Nanobody variants against cytochrome c oxidase assembly factor 6 homolog

A tyrosine sits among charged side chains on a helix of the target, the arthropod cytochrome c oxidase assembly factor 6 homolog, with a phenylalanine one turn further along. The binder reviewed here is a 120-residue nanobody. All structures and binding outcomes below are computed, and none is measured.

Target sequence: MSFPNKKARQACWRARDNYWLCLDQNQDEVSPCEAMRDIFEKMCPSTWVKHFDRKRDYEKFKNKILNEGIDPLDTRENK

Starting nanobody: EVQLVESGGGLVQAGGSLRLSCAASGFTGPVGVTDWYRQAPGKQRVVVASIYSDGSINYSNSVKGRFTISRDNAKNTVYLQMNSLKPEDTAVYYCAAVEEIGPKVYILYWGQGTQVTVSS

Co-folded model of the target and the binder:
Amino acid sequence: MSFPNKKARQACWRARDNYWLCLDQNQDEVSPCEAMRDIFEKMCPSTWVKHFDRKRDYEKFKNKILNEGIDPLDTRENK
Amino acid sequence: EVQLVESGGGLVQAGGSLRLSCAASGFTGPVGVTDWYRQAPGKQRVVVASIYSDGSINYSNSVKGRFTISRDNAKNTVYLQMNSLKPEDTAVYYCAAVEEIGPKVYILYWGQGTQVTVSS
């Protein structure tokens, strides 16, 4: 993790977690979470904001497939 | 054609080690994450380790400290080094990968699985 110090890293991770919690509570809608999004973008380097957004997308996609019991072969057809 | 081919499974005594390999081919887009899953008899398939395109790594609590996931980009292969194996690690181990084929459009691929059996 490439941050200027431990305090900055902890602030970024806290802001990320707060934003993700807001998304969890609002069916992944960003509009009610804009204040948390703004803080997340302020506290984290832009490259890390991009990486965390993609990580959340991948995990949500995987969890949807696994929890809904969708056949993995069917997911190759872009569902 | 995308292929994920696992190898390295087998029978090992408790306390032993195994190294699993997942050789990948045929991807046309970026691979965002590669996972190892396992499925014990009568149980659901669960993730044990993940490696993301940015190099970040996650482990389940049950394997943390004993298993190590790594990637060799030159060989397009992801490894799972399994140390201090326990009978409860007995399962079919599956490699899985998420390909991004467009903005927020993903495909999940699975390997055929490799059996790991840990005897007491």

Residues are numbered sequentially along each chain, not by an antibody scheme. Each variant is made from the current lead and compared with it, beginning with the starting nanobody.

1. The L108Y variant's predicted engagement with the target remains about steady. The mutation swaps a CDR3 leucine for a larger aromatic residue, but neither design can be placed reliably on the target, so there are no contacts to compare. The starting nanobody remains the current lead.

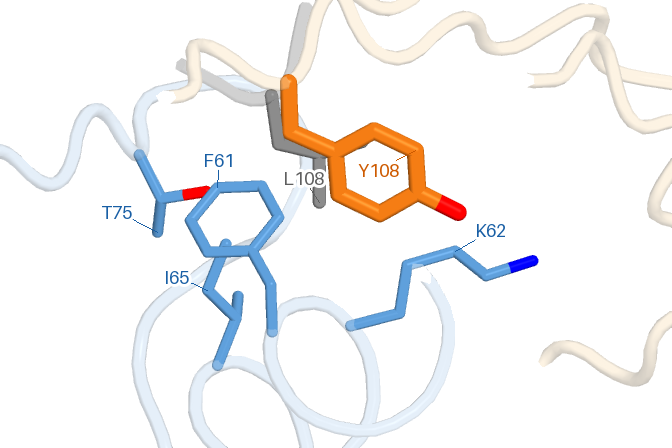
L108Y, with the old side chain in gray, the new one in orange, and target Phe61, Lys62, Ile65 and Thr75 in blue. Dashes in these pictures mark polar contacts in a single prediction; a bond that most other predictions lack is treated as absent in the text.

2. When N58D/V98I is introduced, the complex is predicted to be tighter. A defined binding mode appears. In CDR2, Asp58 forms a salt bridge with target Lys55, which the neutral asparagine could not, and a hydrogen bond to target His51. In CDR3, the slightly larger Ile98 rests against target Tyr58, Phe61 and Lys62. Either mutation could be responsible, and both are carried forward.

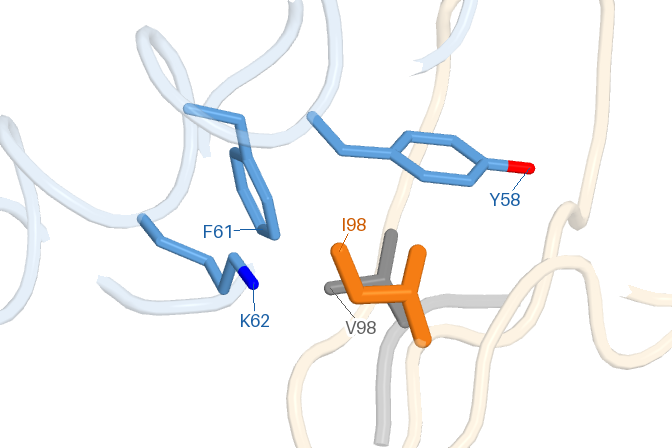
V98I beside target Tyr58, Phe61 and Lys62.

3. Y52A on the target: a large predicted impairment. In the current lead, the CDR2 tyrosine lies across target His51, Arg54, Lys55 and Tyr58. With alanine, the nanobody has no dependable placement, probably because a methyl group cannot cover the surface the ring did. Tyr52 stays.

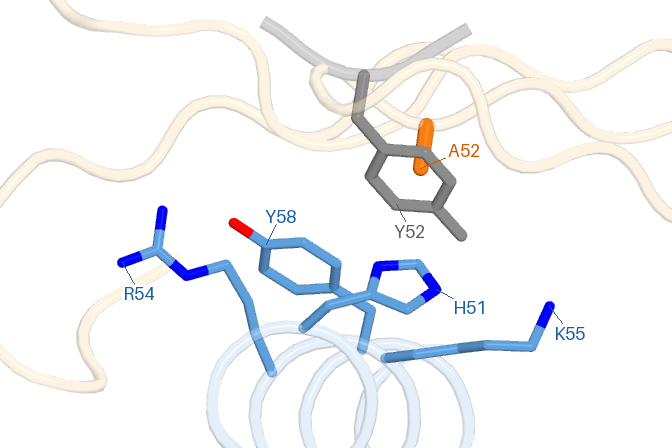
Y52A beside target His51, Arg54, Lys55 and Tyr58.

4. Flag on K104R: a possible no-op for predicted affinity. Both residues give CDR3 a positive charge that pairs with target Asp57. Arginine also reaches target Lys79, to no evident benefit, and the current lead keeps lysine.

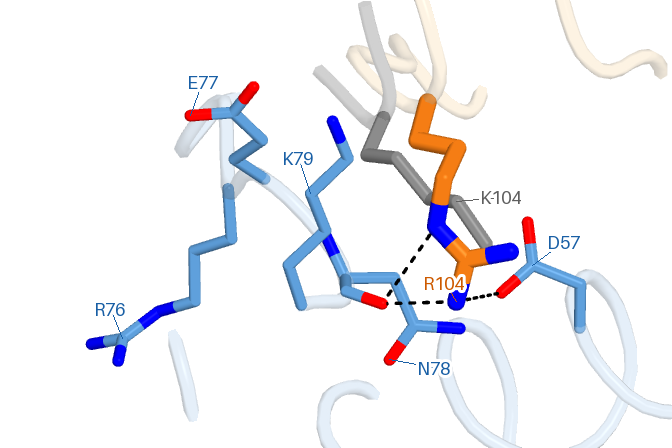
K104R with target Asp57 and the stretch from Arg76 to Lys79.

5. Following G32A, the target is expected to be bound worse than by the current lead. The CDR1 glycine grazes target Arg54 and Tyr58, while alanine makes no consistent contact. CDR2 contacts also change: binder Tyr52 and Ser56 leave target His51, and binder Ser53 loses its hydrogen bond to target Arg54. New hydrogen bonds, from binder Tyr52 to target Glu59 and binder Asp54 to target His51, do not compensate. Glycine, whose size or flexibility may help the neighbouring loop settle, is retained.

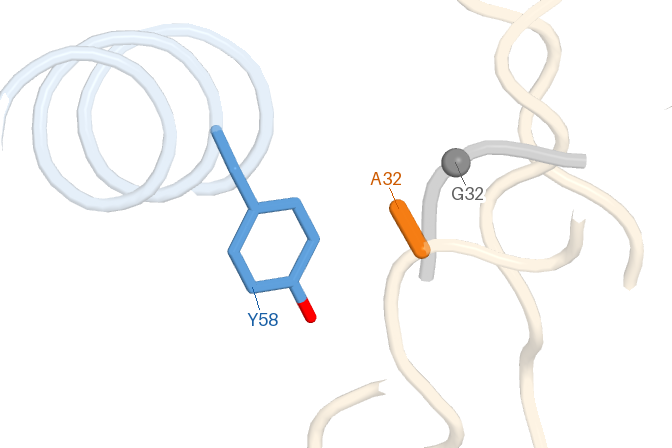
G32A near target Tyr58.

6. The I107L variant's modelled binding parallels that of the current lead. This CDR3 side chain trades contact with target Leu73 for contact with target Arg76. The two isomers appear to suit the target's terminal loop about equally, and isoleucine stays.

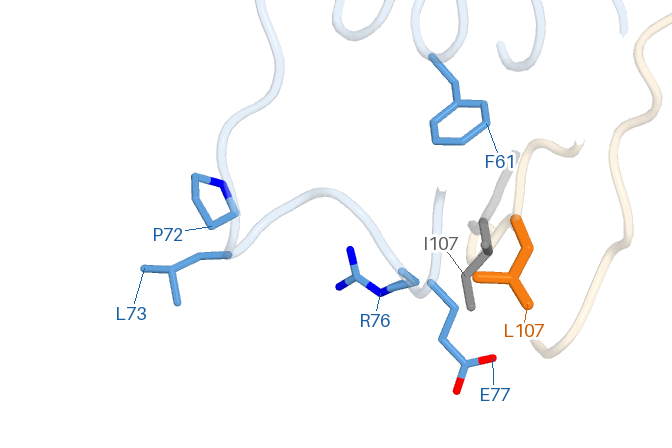
I107L among target Phe61, Pro72, Leu73, Arg76 and Glu77.

7. The I98A variant's engagement with the target is predicted to fade. Binder Ile98 meets the rings of target Tyr58 and Phe61 as well as Lys62, whereas alanine leaves the binding mode unresolved. This single mutation suggests that hydrophobic bulk matters here, and Ile98 is kept.

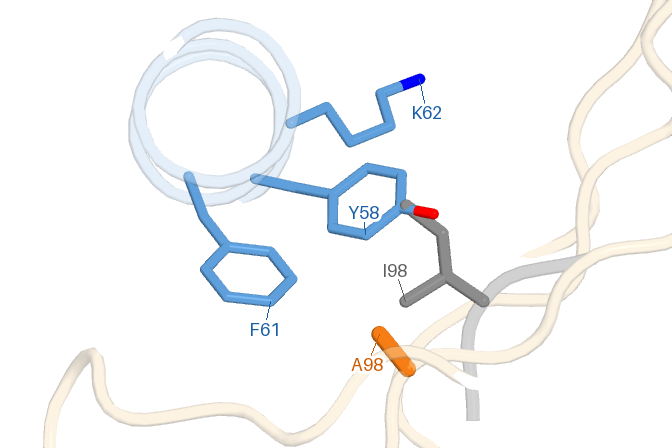
I98A facing target Tyr58, Phe61 and Lys62.

8. When G32D/V33F is introduced, the modelled complex is far weaker. In the current lead, CDR1 approaches target Tyr58 with Val33 against it and Gly32 just in reach. The variant cannot be positioned with confidence. Added bulk or charge may obstruct that approach, though the two mutations cannot be separated. Neither is kept.

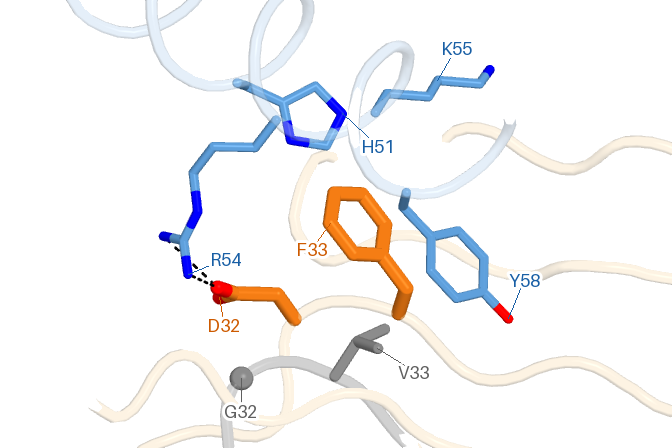
G32D/V33F with target His51, Arg54, Lys55 and Tyr58.

9. Y106N/I107W on the target: a severe computed impairment. In CDR3, Tyr106 lies along target Asp57, Tyr58 and Phe61, and Ile107 meets target Leu73; the variant yields no reliable complex. Short, polar asparagine may cover the rings poorly, tryptophan may crowd the target's loop, or both. The pair is dropped.

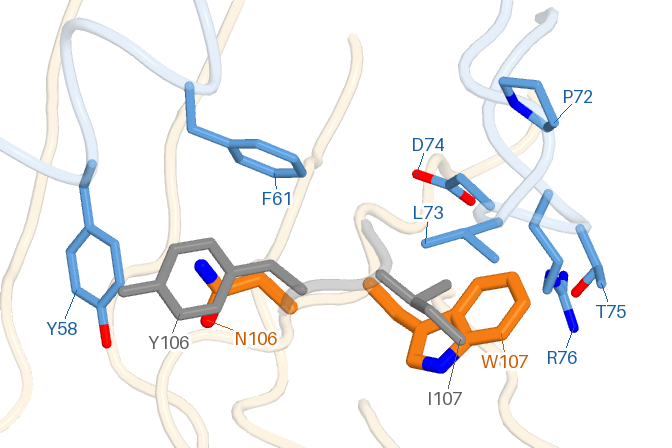
Y106N/I107W with target Tyr58, Phe61 and the stretch from Pro72 to Arg76.

10. Flag on G32N/P103S: a predicted affinity loss. Binder Gly32 only brushes the target and Pro103 in CDR3 has no lasting contact, yet replacing them leaves the nanobody's placement uncertain. Glycine and proline both strongly influence backbone geometry, so altered loop shape is a plausible cause. The current lead is unchanged.

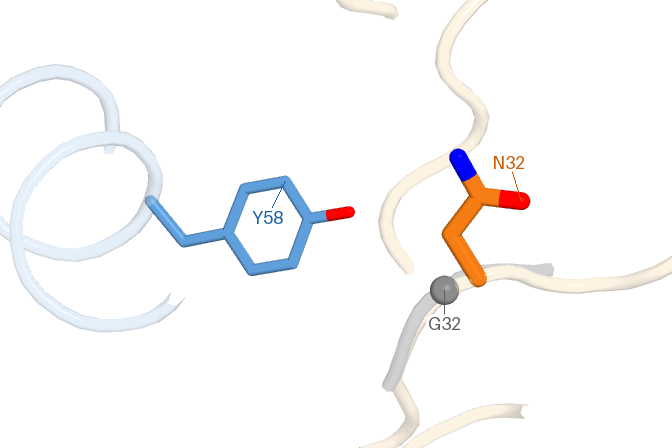
G32N near target Tyr58.

11. Following S56H, the target is expected to be bound better than by the current lead. The CDR2 serine contacts only target His51, while the larger histidine ring also reaches target Met1 and Trp48. Elsewhere, binder Asp54 gains a salt bridge with target Arg54, and framework Tyr94 meets target Leu73. The gain may be local or spread across these contacts. This variant becomes the current lead.

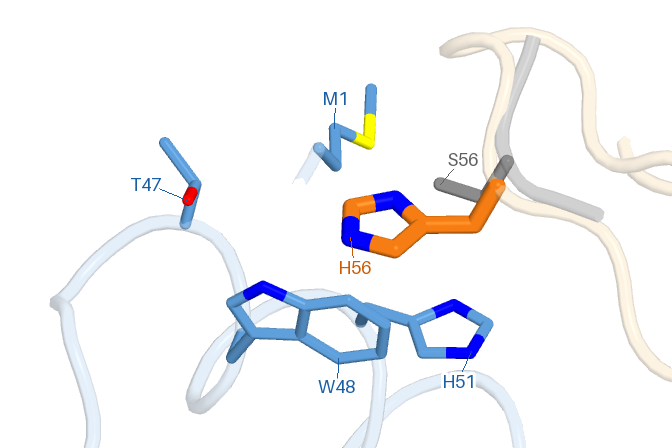
S56H beside target Met1, Thr47, Trp48 and His51.

12. The V33A/D58P variant's predicted binding falls far short of the current lead's. It trims the binder valine that rests on target Tyr58 and removes the charge paired with target Lys55, leaving no trustworthy binding mode. Proline might also distort CDR2. The loss cannot be assigned to one mutation, and both are discarded.

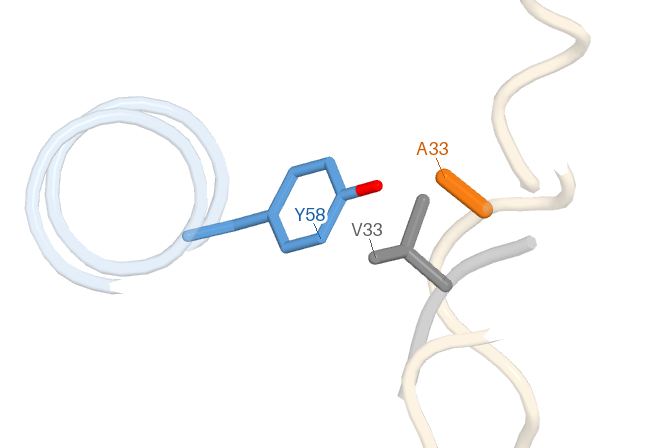
V33A beside target Tyr58.

13. G55L on the target: a predicted wash. The CDR2 glycine skims target Met1, and leucine finds no stable partner, so its extra hydrophobic surface seems to go unused. Binder Tyr94 loses contact with target Leu73 at no apparent cost. Gly55 stays.

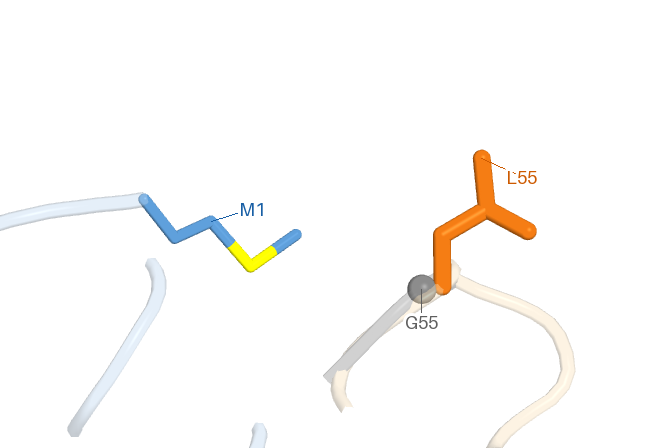
G55L near target Met1.

14. Flag on V33I/Y109F: little change in computed affinity. In CDR1, isoleucine sits against target Tyr58 as valine does, while neither aromatic residue at CDR3 position 109 contacts the target consistently. Both conservative mutations appear tolerated, but neither is adopted.

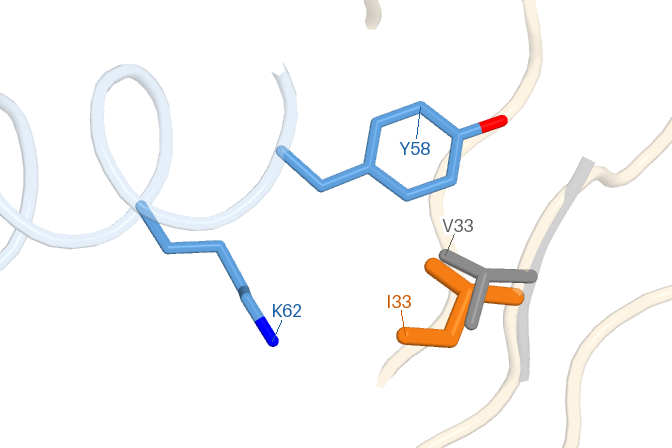
V33I beside target Tyr58 and Lys62.

15. Following Y106K, the target is expected to be bound about as well as by the current lead. Lysine preserves the tyrosine's contacts with target Tyr58 and Phe61, presumably through its long hydrocarbon stem, and forms a salt bridge with target Asp57. Binder Lys104 loses its own bridge to that aspartate, so one ion pair replaces another, and binder Tyr94 parts from target Leu73. Tyr106 is retained.

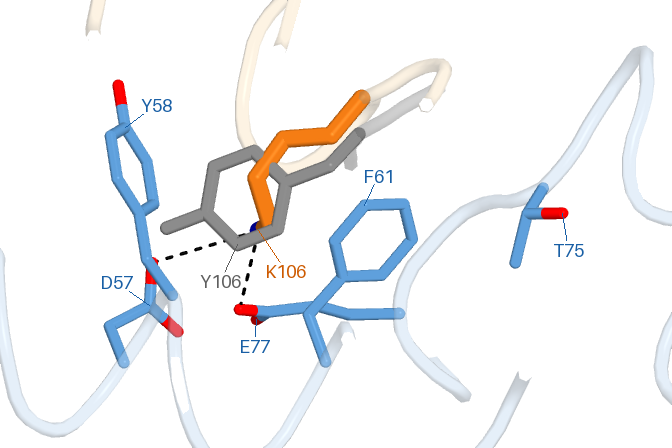
Y106K, with the old binder laid onto the new pose, near target Asp57, Tyr58 and Phe61.

16. The I107A variant's predicted binding matches the current lead's. By this stage, binder Ile107 makes only glancing contact with target Phe61, and alanine does the same, suggesting that the extra bulk contributes little. The contact between binder Tyr94 and target Leu73 again disappears without a clear penalty. The mutation is not carried forward.

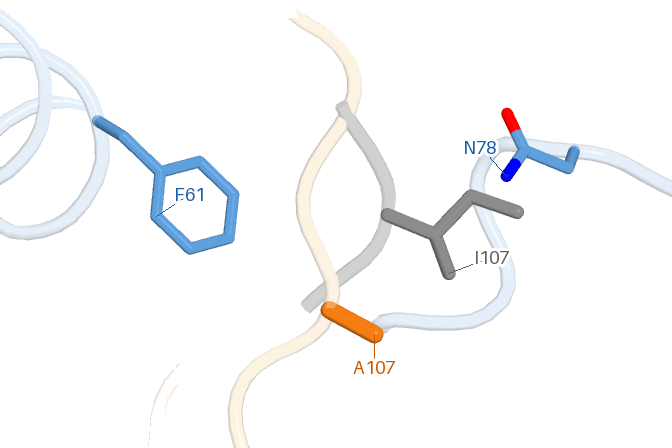
I107A near target Phe61 and Asn78.

17. The G32L/I107S variant's modelled engagement fades sharply. Binder Leu32 presses on target Tyr58, which glycine only grazes, while binder Ser107 keeps the faint contact with target Phe61. The nanobody shifts: its Asp54 gains a hydrogen bond to target His51, but its Glu100 loses one to target Tyr58 and its Tyr94 leaves target Leu73. The earlier alanine variants point toward position 32, although a cost from serine is not excluded. Neither mutation is kept.

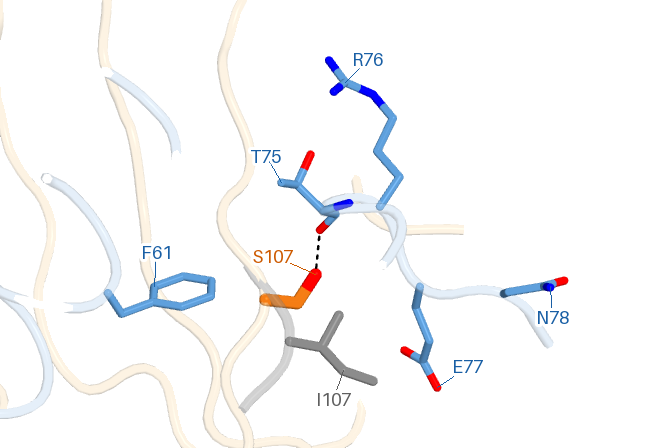
I107S with target Phe61 and the stretch from Thr75 to Asn78.

18. When H56G/L108W is introduced, the predicted complex is tighter. Binder Leu108 contacts target Phe61 and Ile65; tryptophan keeps both, extends to target Lys62, Leu66 and Pro72, and adds a backbone-to-backbone hydrogen bond with target Asn78. Binder Gly56 gives up target Trp48 and only brushes Met1 and His51. Nearby, binder Asp54 exchanges its salt bridge with target Arg54 for packing and hydrogen bonding with target His51, while framework Arg45 pairs with target Asp71. The broad indole on a largely hydrophobic patch is a plausible explanation, but neither mutation is tested alone. Both enter the current lead.

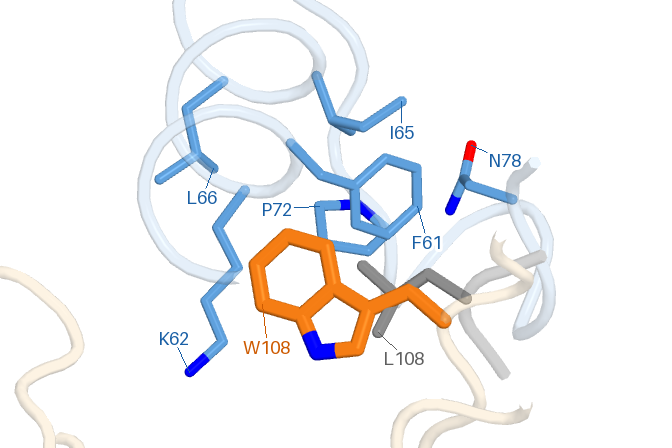
L108W among target Phe61, Lys62, Ile65, Leu66, Pro72 and Asn78.

19. G56N on the target: a predicted impairment. Asparagine makes more contact than glycine, lying against target Trp48 and His51 and hydrogen bonding to the latter. However, binder Asp54 no longer packs against that histidine, and binder Trp108 loses its backbone bond with target Asn78. These losses may outweigh the gains, which include a hydrogen bond from binder Gln112 to target Arg76. Gly56 stays.

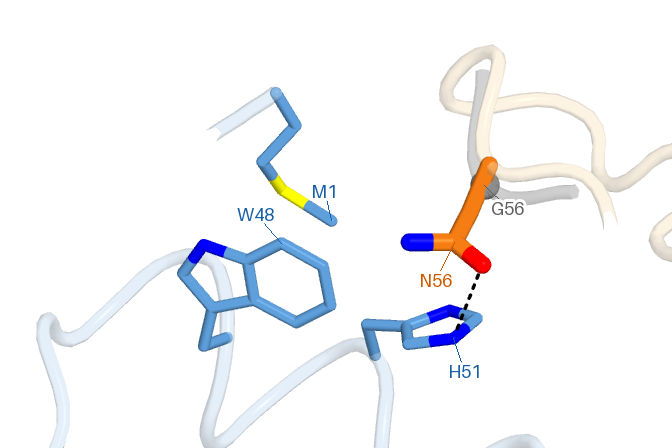
G56N beside target Met1, Trp48 and His51.

The best design overall is variant 18, which differs from the start by S56G/N58D/V98I/L108W. It is predicted to bind far better than the starting nanobody, and its modelled interface is moderately confident.

Final nanobody: EVQLVESGGGLVQAGGSLRLSCAASGFTGPVGVTDWYRQAPGKQRVVVASIYSDGGIDYSNSVKGRFTISRDNAKNTVYLQMNSLKPEDTAVYYCAAIEEIGPKVYIWYWGQGTQVTVSS

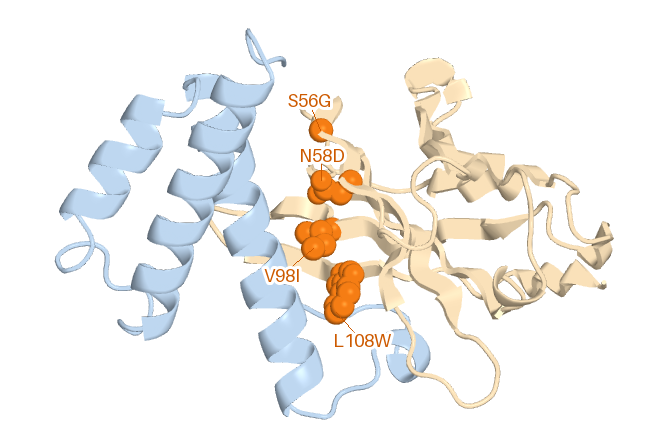
The final complex, with the target in pale blue, the binder in pale orange and side chains that differ from the start as orange spheres.

The predictions favor a binder that covers the target helix around Tyr58 and Phe61 with aromatic and aliphatic side chains. Single mutations support tyrosine at binder position 52 and isoleucine at 98 over alanine. Valine or isoleucine fits at 33, and tyrosine or lysine at 106. Binder Trp108 extends the coverage to target Leu66 and Pro72, although its benefit is seen only alongside H56G, and framework Trp110 rests on target Pro72 and Leu73.

Complementary charges surround this core in the final model. Binder Asp35, Asp58 and Glu100 pair with target Lys62, Lys55 and Arg54, respectively, and binder Arg45 and Lys104 with target Asp71 and Asp57. Their individual contributions are not isolated.

The predictions also favor glycine at binder position 32, since every variant replacing it fares worse. Position 56 follows no simple size rule: histidine improves on serine, yet asparagine trails glycine in a later background. Leucine at 55, arginine at 104, and leucine or alanine at 107 offer no predicted gain. The changes to avoid are truncating binder Tyr52 or Ile98, replacing its Gly32, and the combinations G32D/V33F, V33A/D58P and Y106N/I107W.